# Reading a binder interface: mutations against a histidine phosphatase family protein

The target is a histidine phosphatase family protein from Floccifex, and the sequence shown may be only one of its domains. Enzymes of this family typically use a catalytic histidine to remove phosphate groups.

Target sequence: MRAYIVRHGQTLFNVKKIIQGWCDSPLTKTGIQQAIEAGKKLENVDFEWAYSSTSERAVDTMNLILKNRNVNTSHRKGLKEINFGMIDGESERVIFQTLKIDRNNVPDYGGESPAMALARFQKELLKISEKHSGNVLIVCHGGIMANLMRKYAPDVMEKVGHPIPNGSIFVFDIDTDFQYIDKM

The site combines a target strand (T73, S74, H75, R76), the loop before it (R69, N70, V71, N72), the nearby W49, and helix residues including K127 and K131. It is rich in positive charge, with an exposed aromatic ring at W49.

The binder is a 69-residue miniprotein. Its fourth strand, around residues 61 to 66, runs beside the target strand, while its loops reach W49 and K131.

Starting binder: MSLHDGRPGLAITAEEIAAMPEGAEVEAPDADYDNPVTLRLLRITPDFYHFRLDAPDGDIEYFRIQRPR

Folding the sequences together gives this model.
Amino acid sequence: MRAYIVRHGQTLFNVKKIIQGWCDSPLTKTGIQQAIEAGKKLENVDFEWAYSSTSERAVDTMNLILKNRNVNTSHRKGLKEINFGMIDGESERVIFQTLKIDRNNVPDYGGESPAMALARFQKELLKISEKHSGNVLIVCHGGIMANLMRKYAPDVMEKVGHPIPNGSIFVFDIDTDFQYIDKM
Amino acid sequence: MSLHDGRPGLAITAEEIAAMPEGAEVEAPDADYDNPVTLRLLRITPDFYHFRLDAPDGDIEYFRIQRPR
Repeated sequence: MRAYIVRHGQTLFNVKKIIQGWCDSPLTKTGIQQAIEAGKKLENVDFEWAYSSTSERAVDTMNLILKNRNVNTSHRKGLKEINFGMIDGESERVIFQTLKIDRNNVPDYGGESPAMALARFQKELLKISEKHSGNVLIVCHGGIMANLMRKYAPDVMEKVGHPIPNGSIFVFDIDTDFQYIDKM
Repeated sequence: MSLHDGRPGLAITAEEIAAMPEGAEVEAPDADYDNPVTLRLLRITPDFYHFRLDAPDGDIEYFRIQRPR
């Protein structure tokens, strides 16, 4: 399949710098506009199917992208952000600066390690790829997208930098392998 | 699994879906699982059927598929 992978629009917790794994917050007005602009960039792509994570911020972003389009959709738990466990909803500053927890190697805290989260995300993308030969929309999260890109497009990830901007669109060809194609 | 006009890998026909009232549950084979999934038809809108899928491993999926015109 050719996957068009989108990071959800800006949320309240993005603005507040709150760790947002499996907890959730609403899209901001900026986040809504970012989803609309992503939809405009994608308006000429014929999607066979659209997938989002089960998180409301990703579902709402996908619905805004597909506004006025009759595209079949699924919400998939396997596309969720890294599960930050007990630190979910905590201040990024407190966890990463004050307590000096390594942002790049966070303990699982009853959630997922970065490696566990990437394996889950890849497994879900491969399941989807077995069902599709054409274009597919995937709406998900910045941390899990960054992990995928560090593995399969590290030069592109270095150029883009962390955090991946809200509403960013990355194009991959996915079958048994993950091939970076483009940034829209 | 080629018996579908709906969600890929799910063995349910358009005729079977059309016979479901809102809130109905059925079991169907799915290519991702060794045991059947449970499908609940949550809502019928002008353009879509809206489903909940409960997988044998406890995973939950919400999906929508276009209705025949």

Every structure and outcome here is a model's computed opinion of the interface, not a laboratory measurement. Whether any of these designs really binds is unknown. Each trial is compared with the baseline, meaning the best-ranked design so far, which at first is the starting binder.

## Trial 1: I65V

Should I expect I65V to leave predicted binding to the target intact, or change it?

Result: Leave it intact; the prediction is about the same, and the baseline stays as it was.

Position 65 is on the binder's fourth strand, where I65 packs against the target's W49 and N72. V65 keeps both contacts. The likely reason is that valine is only slightly smaller than isoleucine and just as greasy.

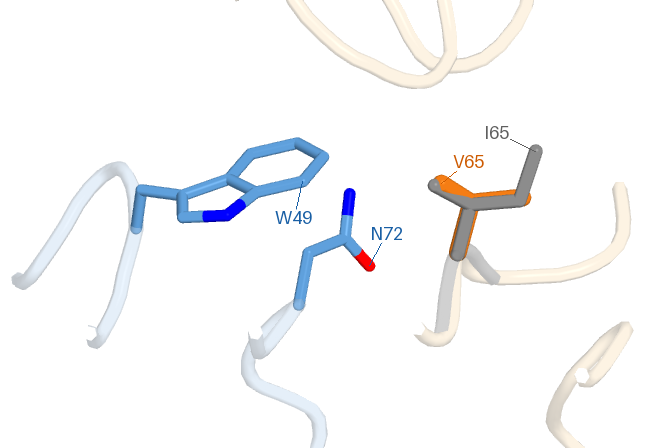
Close-up of I65V with target residues W49 and N72; the old side chain is gray, the new one orange and the target's residues blue. These views use one predicted model apiece and draw its polar contacts as dashes; some don't hold up in repeat predictions, and the text doesn't count them.

## Trial 2: F48Q

What does F48Q do to the binder's predicted affinity for the target?

Result: It lowers it, and the baseline is kept.

F48 sits on the binder's third strand and packs against the target's N70 and V71. For Q48 the model offers no placement it trusts, so the new contacts can't be read. One plausible reason is that glutamine gives up a broad aromatic surface for a polar chain that suits V71 less well.

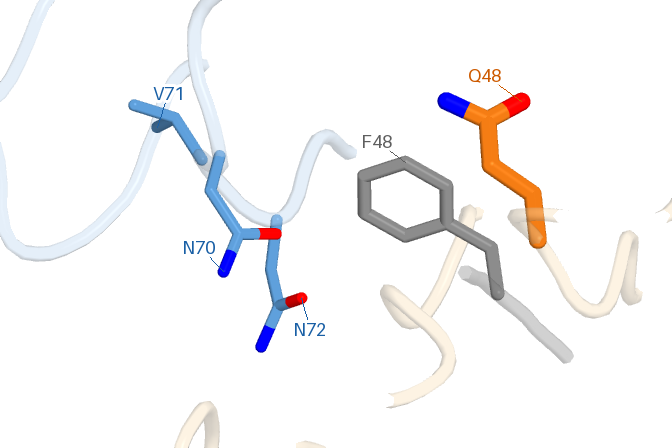
Close-up of F48Q with target residues N70, V71 and N72.

## Trial 3: P8R

Would you be so kind as to tell me whether the P8R variant is predicted to bind the target more tightly or more loosely than the baseline?

Result: More loosely, unfortunately, so the baseline doesn't change.

P8 lies in a binder loop, packed against the target's W49 and K131. The modelled position of R8 is too uncertain to interpret. Charge offers a likely reason: arginine brings a positive group towards K131, which is also positive.

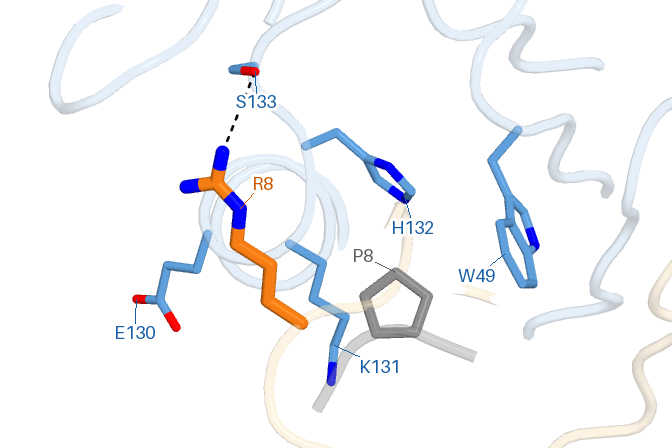
Close-up of P8R with target residues W49, E130, K131, H132 and S133.

## Trial 4: D32N + Y33L

After D32N + Y33L, is the binder expected to bind the target more or less avidly?

Result: Less avidly, it seems; the baseline remains in place.

Both residues are in a binder loop. D32 forms salt bridges with the target's R76 and K131, whereas Y33 makes only slight contact with K127. Neither new side chain is placed reliably. Asparagine has no charge with which to keep the salt bridges, which may explain the drop, but the two mutations came together and their shares can't be separated.

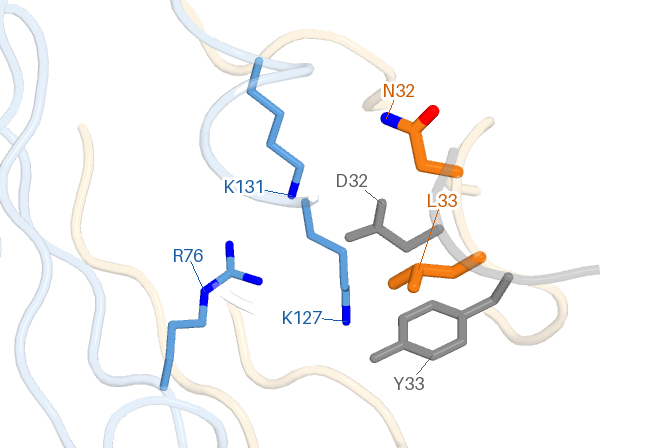
Close-up of D32N and Y33L with target residues R76, K127 and K131.

## Trial 5: D5E + A31S

Had D5E + A31S been chosen, would the binder be predicted to hold the target more firmly?

Result: Yes, more firmly. This double mutant becomes the baseline.

Both positions are in binder loops. Neither D5 nor E5 has a steady contact with the target. A31 has none either, and S31 gains just a glancing touch on K131. That is too little to explain the result, and nothing shows which mutation matters.

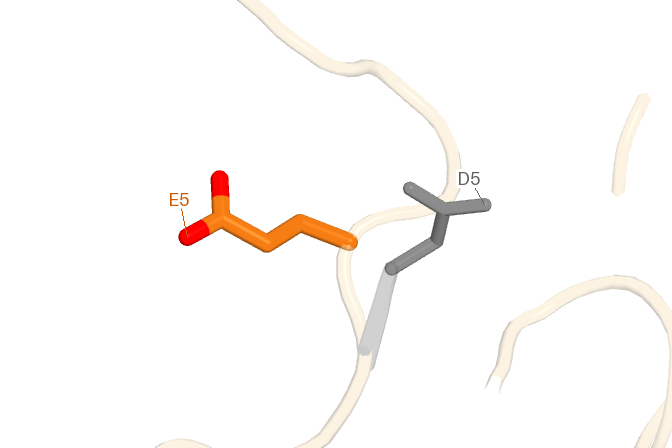
Close-up of D5E, with no target residue close enough to be drawn.

## Trial 6: S31G + R64Y

For the S31G + R64Y variant, what is the direction of any predicted change in binding to the target?

Result: Sharply downward; binding is expected to deteriorate by a wide margin, and the baseline stands.

S31 barely meets K131 from its loop. R64, on the fourth strand, does much more: its side chain H-bonds to the backbone of the target's V71, and it pairs backbone to backbone with T73, which it also packs against. Neither replacement has a dependable modelled position. Tyrosine lacks arginine's long, charged end, a likely handicap here, though S31G changed at the same time.

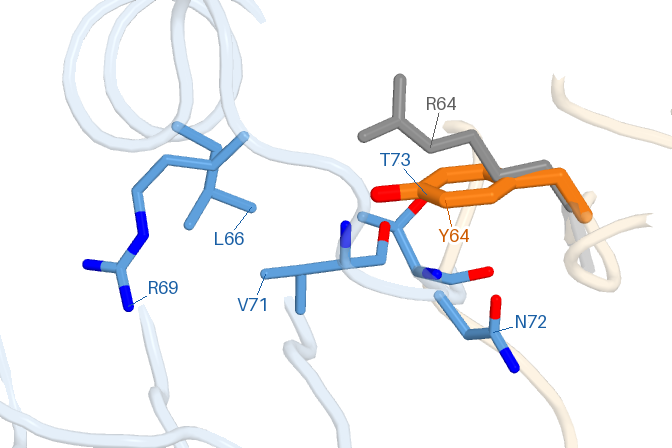
Close-up of R64Y, the variant laid onto the earlier design's pose, with target residues L66, R69, V71, N72 and T73.

## Trial 7: E61D

Should I expect E61D to leave predicted binding to the target intact, or change it?

Result: Change it, for the better. The baseline now carries D61.

Position 61 is on the fourth strand. E61 H-bonds to the target's S74, forms a salt bridge with R76 and packs against both. D61 keeps the H-bond, the salt bridge and the packing on S74, and its side chain adds an H-bond to the backbone of H75. Packing on R76 is lost, and the neighbouring Y62 keeps a looser backbone link to H75. Perhaps the shorter acid fits this spot better while keeping the negative charge that suits R76.

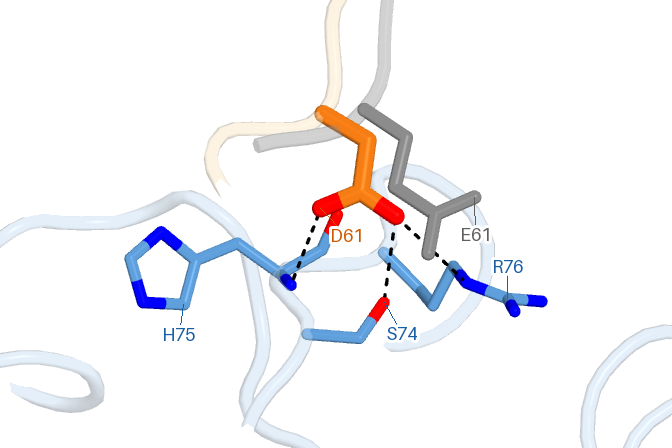
Close-up of E61D with target residues S74, H75 and R76.

## Trial 8: R7Q + F63Q

What does R7Q + F63Q do to the binder's predicted affinity for the target?

Result: It lowers it greatly, and the baseline holds.

R7, in a loop, packs against the target's W49 and lies near the like-charged R76. F63, on the fourth strand, packs against S74. Both glutamines keep the packing, but F48 loses its contact with V71 and Y62 its backbone H-bond to H75. Glutamine has neither arginine's charge nor phenylalanine's ring, which may matter, but this pair can't say which loss counts.

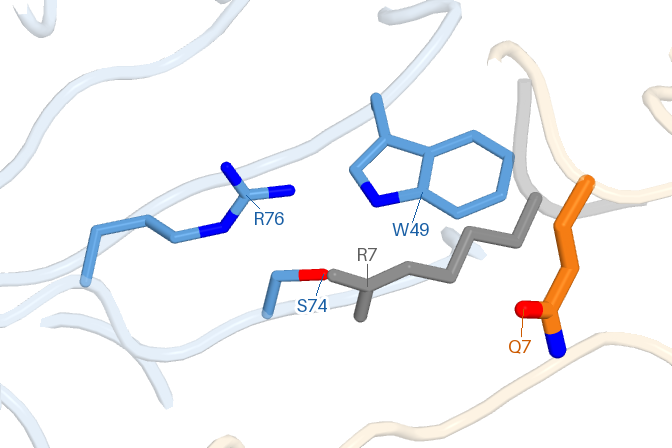
Close-up of R7Q with target residues W49, S74 and R76.

## Trial 9: P8R

P8R returns, now on the baseline carrying E5, S31 and D61. Would you be so kind as to tell me whether it is predicted to bind more tightly or more loosely than that baseline?

Result: Much more loosely, so the baseline is unchanged.

In its loop, P8 still packs against the target's W49 and K131. This time R8 can be placed: it has lost W49 and only grazes K131. As before, the likely problem is one positive charge set near another.

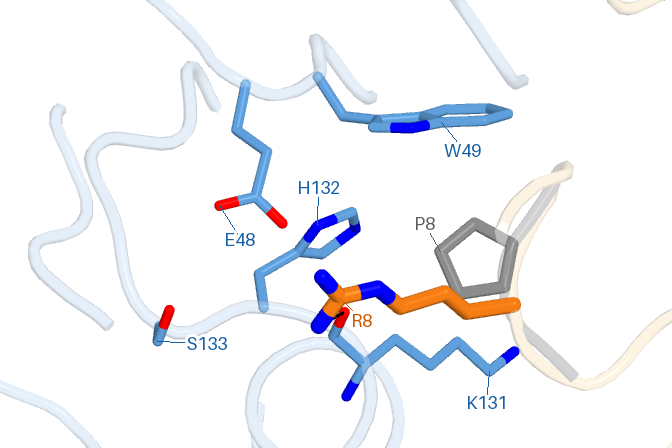
Close-up of P8R with target residues E48, W49, K131, H132 and S133.

## Trial 10: D57N

After D57N, is the binder expected to bind the target more or less avidly?

Result: More avidly, it seems. N57 joins the baseline.

Position 57 is in a binder loop, and neither D57 nor N57 has a steady contact with the target. The mutation removes a negative charge, but the contacts give no reason for the gain.

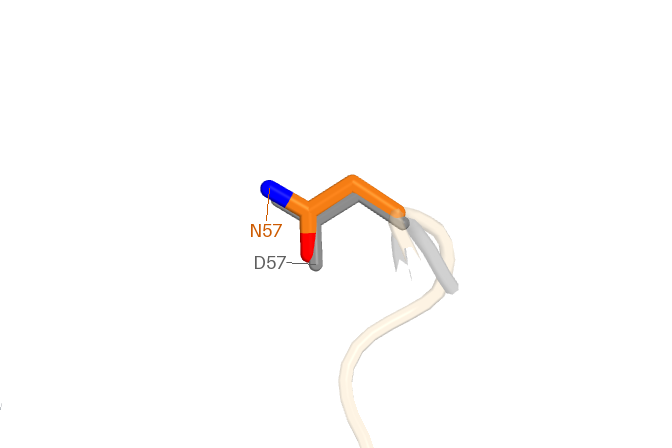
Close-up of D57N, with no target residue close enough to be drawn.

## Trial 11: R7I

Had R7I been chosen, would the binder be predicted to hold the target more firmly?

Result: No, far less firmly; the baseline is retained.

Here the loop residue R7 changes alone. I7 still packs against the target's W49 and no longer places a positive charge near R76, yet the prediction falls steeply. F48 also loses its contact with V71. A likely reason is that W49's aromatic face favors a long, positively charged side chain over a merely greasy one.

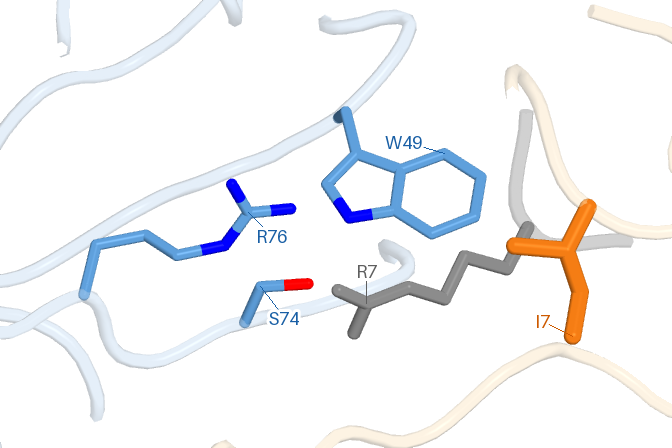
Close-up of R7I with target residues W49, S74 and R76.

## Trial 12: F48T

For the F48T variant, what is the direction of any predicted change in binding to the target?

Result: Downward; binding is expected to weaken, and the baseline stays put.

On the third strand, F48 packs against the target's N70 and V71. T48 gives up that packing for an H-bond to N70. Nearby, D47 trades its packing on N70 for a backbone H-bond, and R64 gains an H-bond to T73. The added H-bonds apparently don't make up for the lost aromatic bulk.

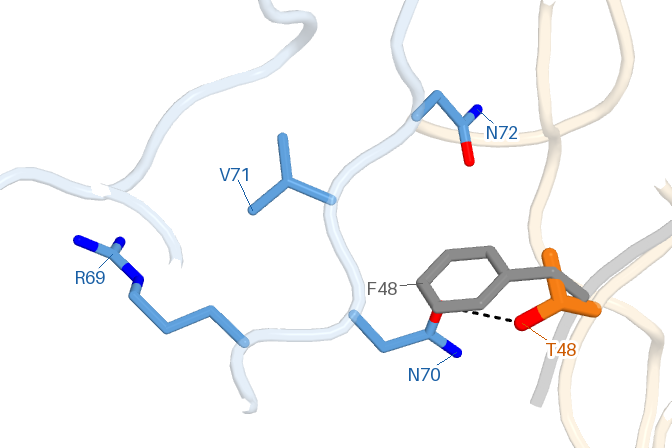
Close-up of F48T with target residues R69, N70, V71 and N72.

## Trial 13: D61L

Should I expect D61L to leave predicted binding to the target intact, or change it?

Result: Change it, very much for the worse. The baseline keeps D61.

On the fourth strand, D61 H-bonds to the target's S74 and to the backbone of H75, packs against both, and forms a salt bridge with R76. The model has no trustworthy position for L61. Leucine can form neither side-chain H-bonds nor a salt bridge, which probably accounts for the loss.

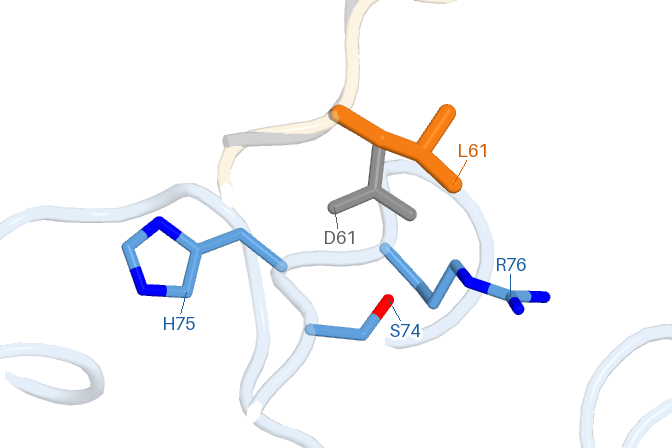
Close-up of D61L, the variant laid onto the earlier design's pose, with target residues S74, H75 and R76.

## Trial 14: P8A

What does P8A do to the binder's predicted affinity for the target?

Result: It lowers it by a large margin, leaving the baseline as it is.

P8 packs against the target's W49 and K131 from its loop. A8 still meets K131 but no longer W49. Alanine is smaller than proline and probably leaves the tryptophan poorly covered.

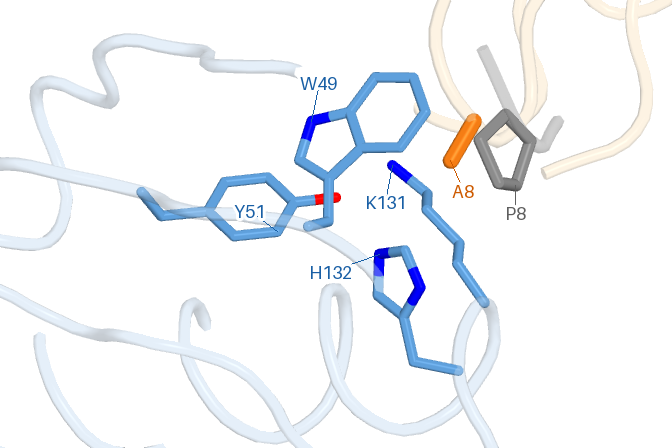
Close-up of P8A with target residues W49, Y51, K131 and H132.

## Trial 15: F63Y

Would you be so kind as to tell me whether the F63Y variant is predicted to bind the target more tightly or more loosely than the baseline?

Result: Neither; it is expected to bind about as well, and the baseline isn't replaced.

F63 packs against the target's S74 from the fourth strand, and Y63 does the same. Tyrosine keeps the aromatic ring, which is probably why little changes.

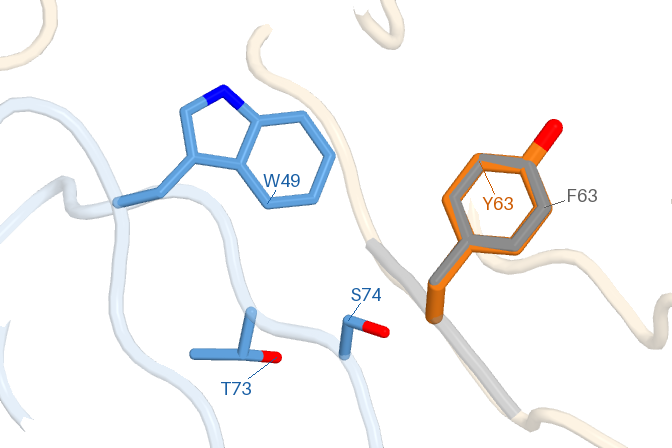
Close-up of F63Y with target residues W49, T73 and S74.

## Trial 16: D47E

After D47E, is the binder expected to bind the target more or less avidly?

Result: Apparently neither; predicted binding looks unchanged, as does the baseline.

D47 is in a loop, packed against the target's N70. E47 keeps only a faint contact there. The negative charge is preserved, and the weaker packing seems to cost little.

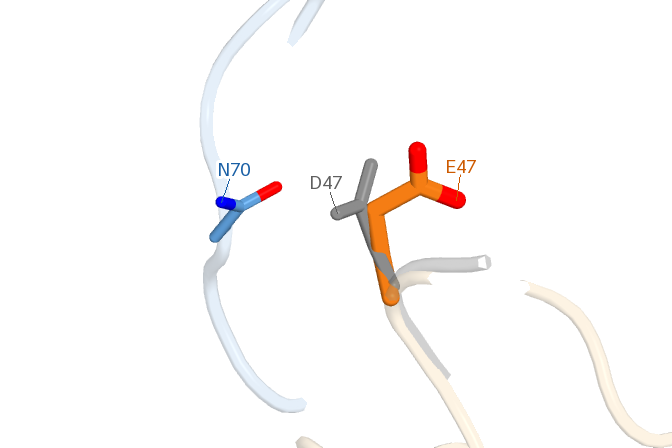
Close-up of D47E with target residue N70.

## Trial 17: R7M + Y62S

Had R7M + Y62S been chosen, would the binder be predicted to hold the target more firmly?

Result: No, far less firmly, and the baseline is kept.

M7, in its loop, still packs against the target's W49 but has no positive charge. On the fourth strand, Y62 lightly touches T73, S74 and H75, while S62 has a backbone H-bond to H75. The loss of charge at position 7 is a likely contributor, since R7I alone is also predicted to be costly. The share due to Y62S is unknown.

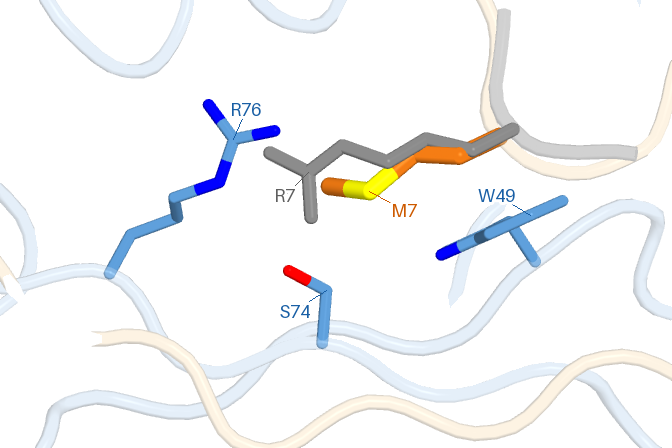
Close-up of R7M with target residues W49, S74 and R76.

## The overall best

The best-ranked design is the baseline set in trial 10: the starting binder with D5E, A31S, D57N and E61D. It is predicted to bind far better than the start, and its modelled interface is confident.

Final binder: MSLHEGRPGLAITAEEIAAMPEGAEVEAPDSDYDNPVTLRLLRITPDFYHFRLDAPNGDIDYFRIQRPR

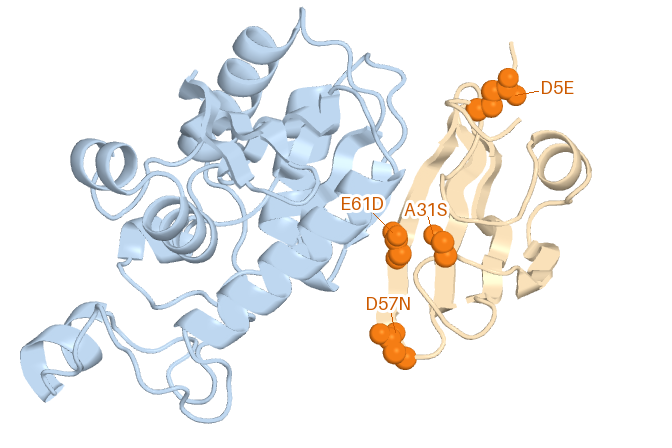
The whole final complex, with the target pale blue, the binder pale orange, and the side chains that differ from the start shown as orange spheres.

## What this target wants from a binder

The predictions favor an acid at position 61, facing the target's S74, H75 and R76. Aspartate ranks above glutamate, and leucine fares very badly.

Around W49, they favor arginine at position 7 and proline at position 8. Isoleucine at 7 is costly even though it still touches the tryptophan, and both arginine and alanine fail to match proline at 8. Position 65 is more forgiving: isoleucine and valine do equally well.

Against N70 and V71, phenylalanine at position 48 outranks both glutamine and threonine. At position 63, phenylalanine and tyrosine are equivalent; glutamine was tried only alongside R7Q, so its own cost is unclear. At position 47, either acid serves.

Two further positions look important but are less certain, because each changed with a partner: R64, which holds V71 and T73, and D32, which bridges R76 and K131.

What to avoid, then, is removing the acid at 61, placing a positive charge at 8, trading the arginine at 7 for an uncharged side chain, or shrinking the aromatic at 48. Finally, D57N and the pair D5E + A31S improve the prediction with almost no contact to explain it, so they are better treated as observations than as rules.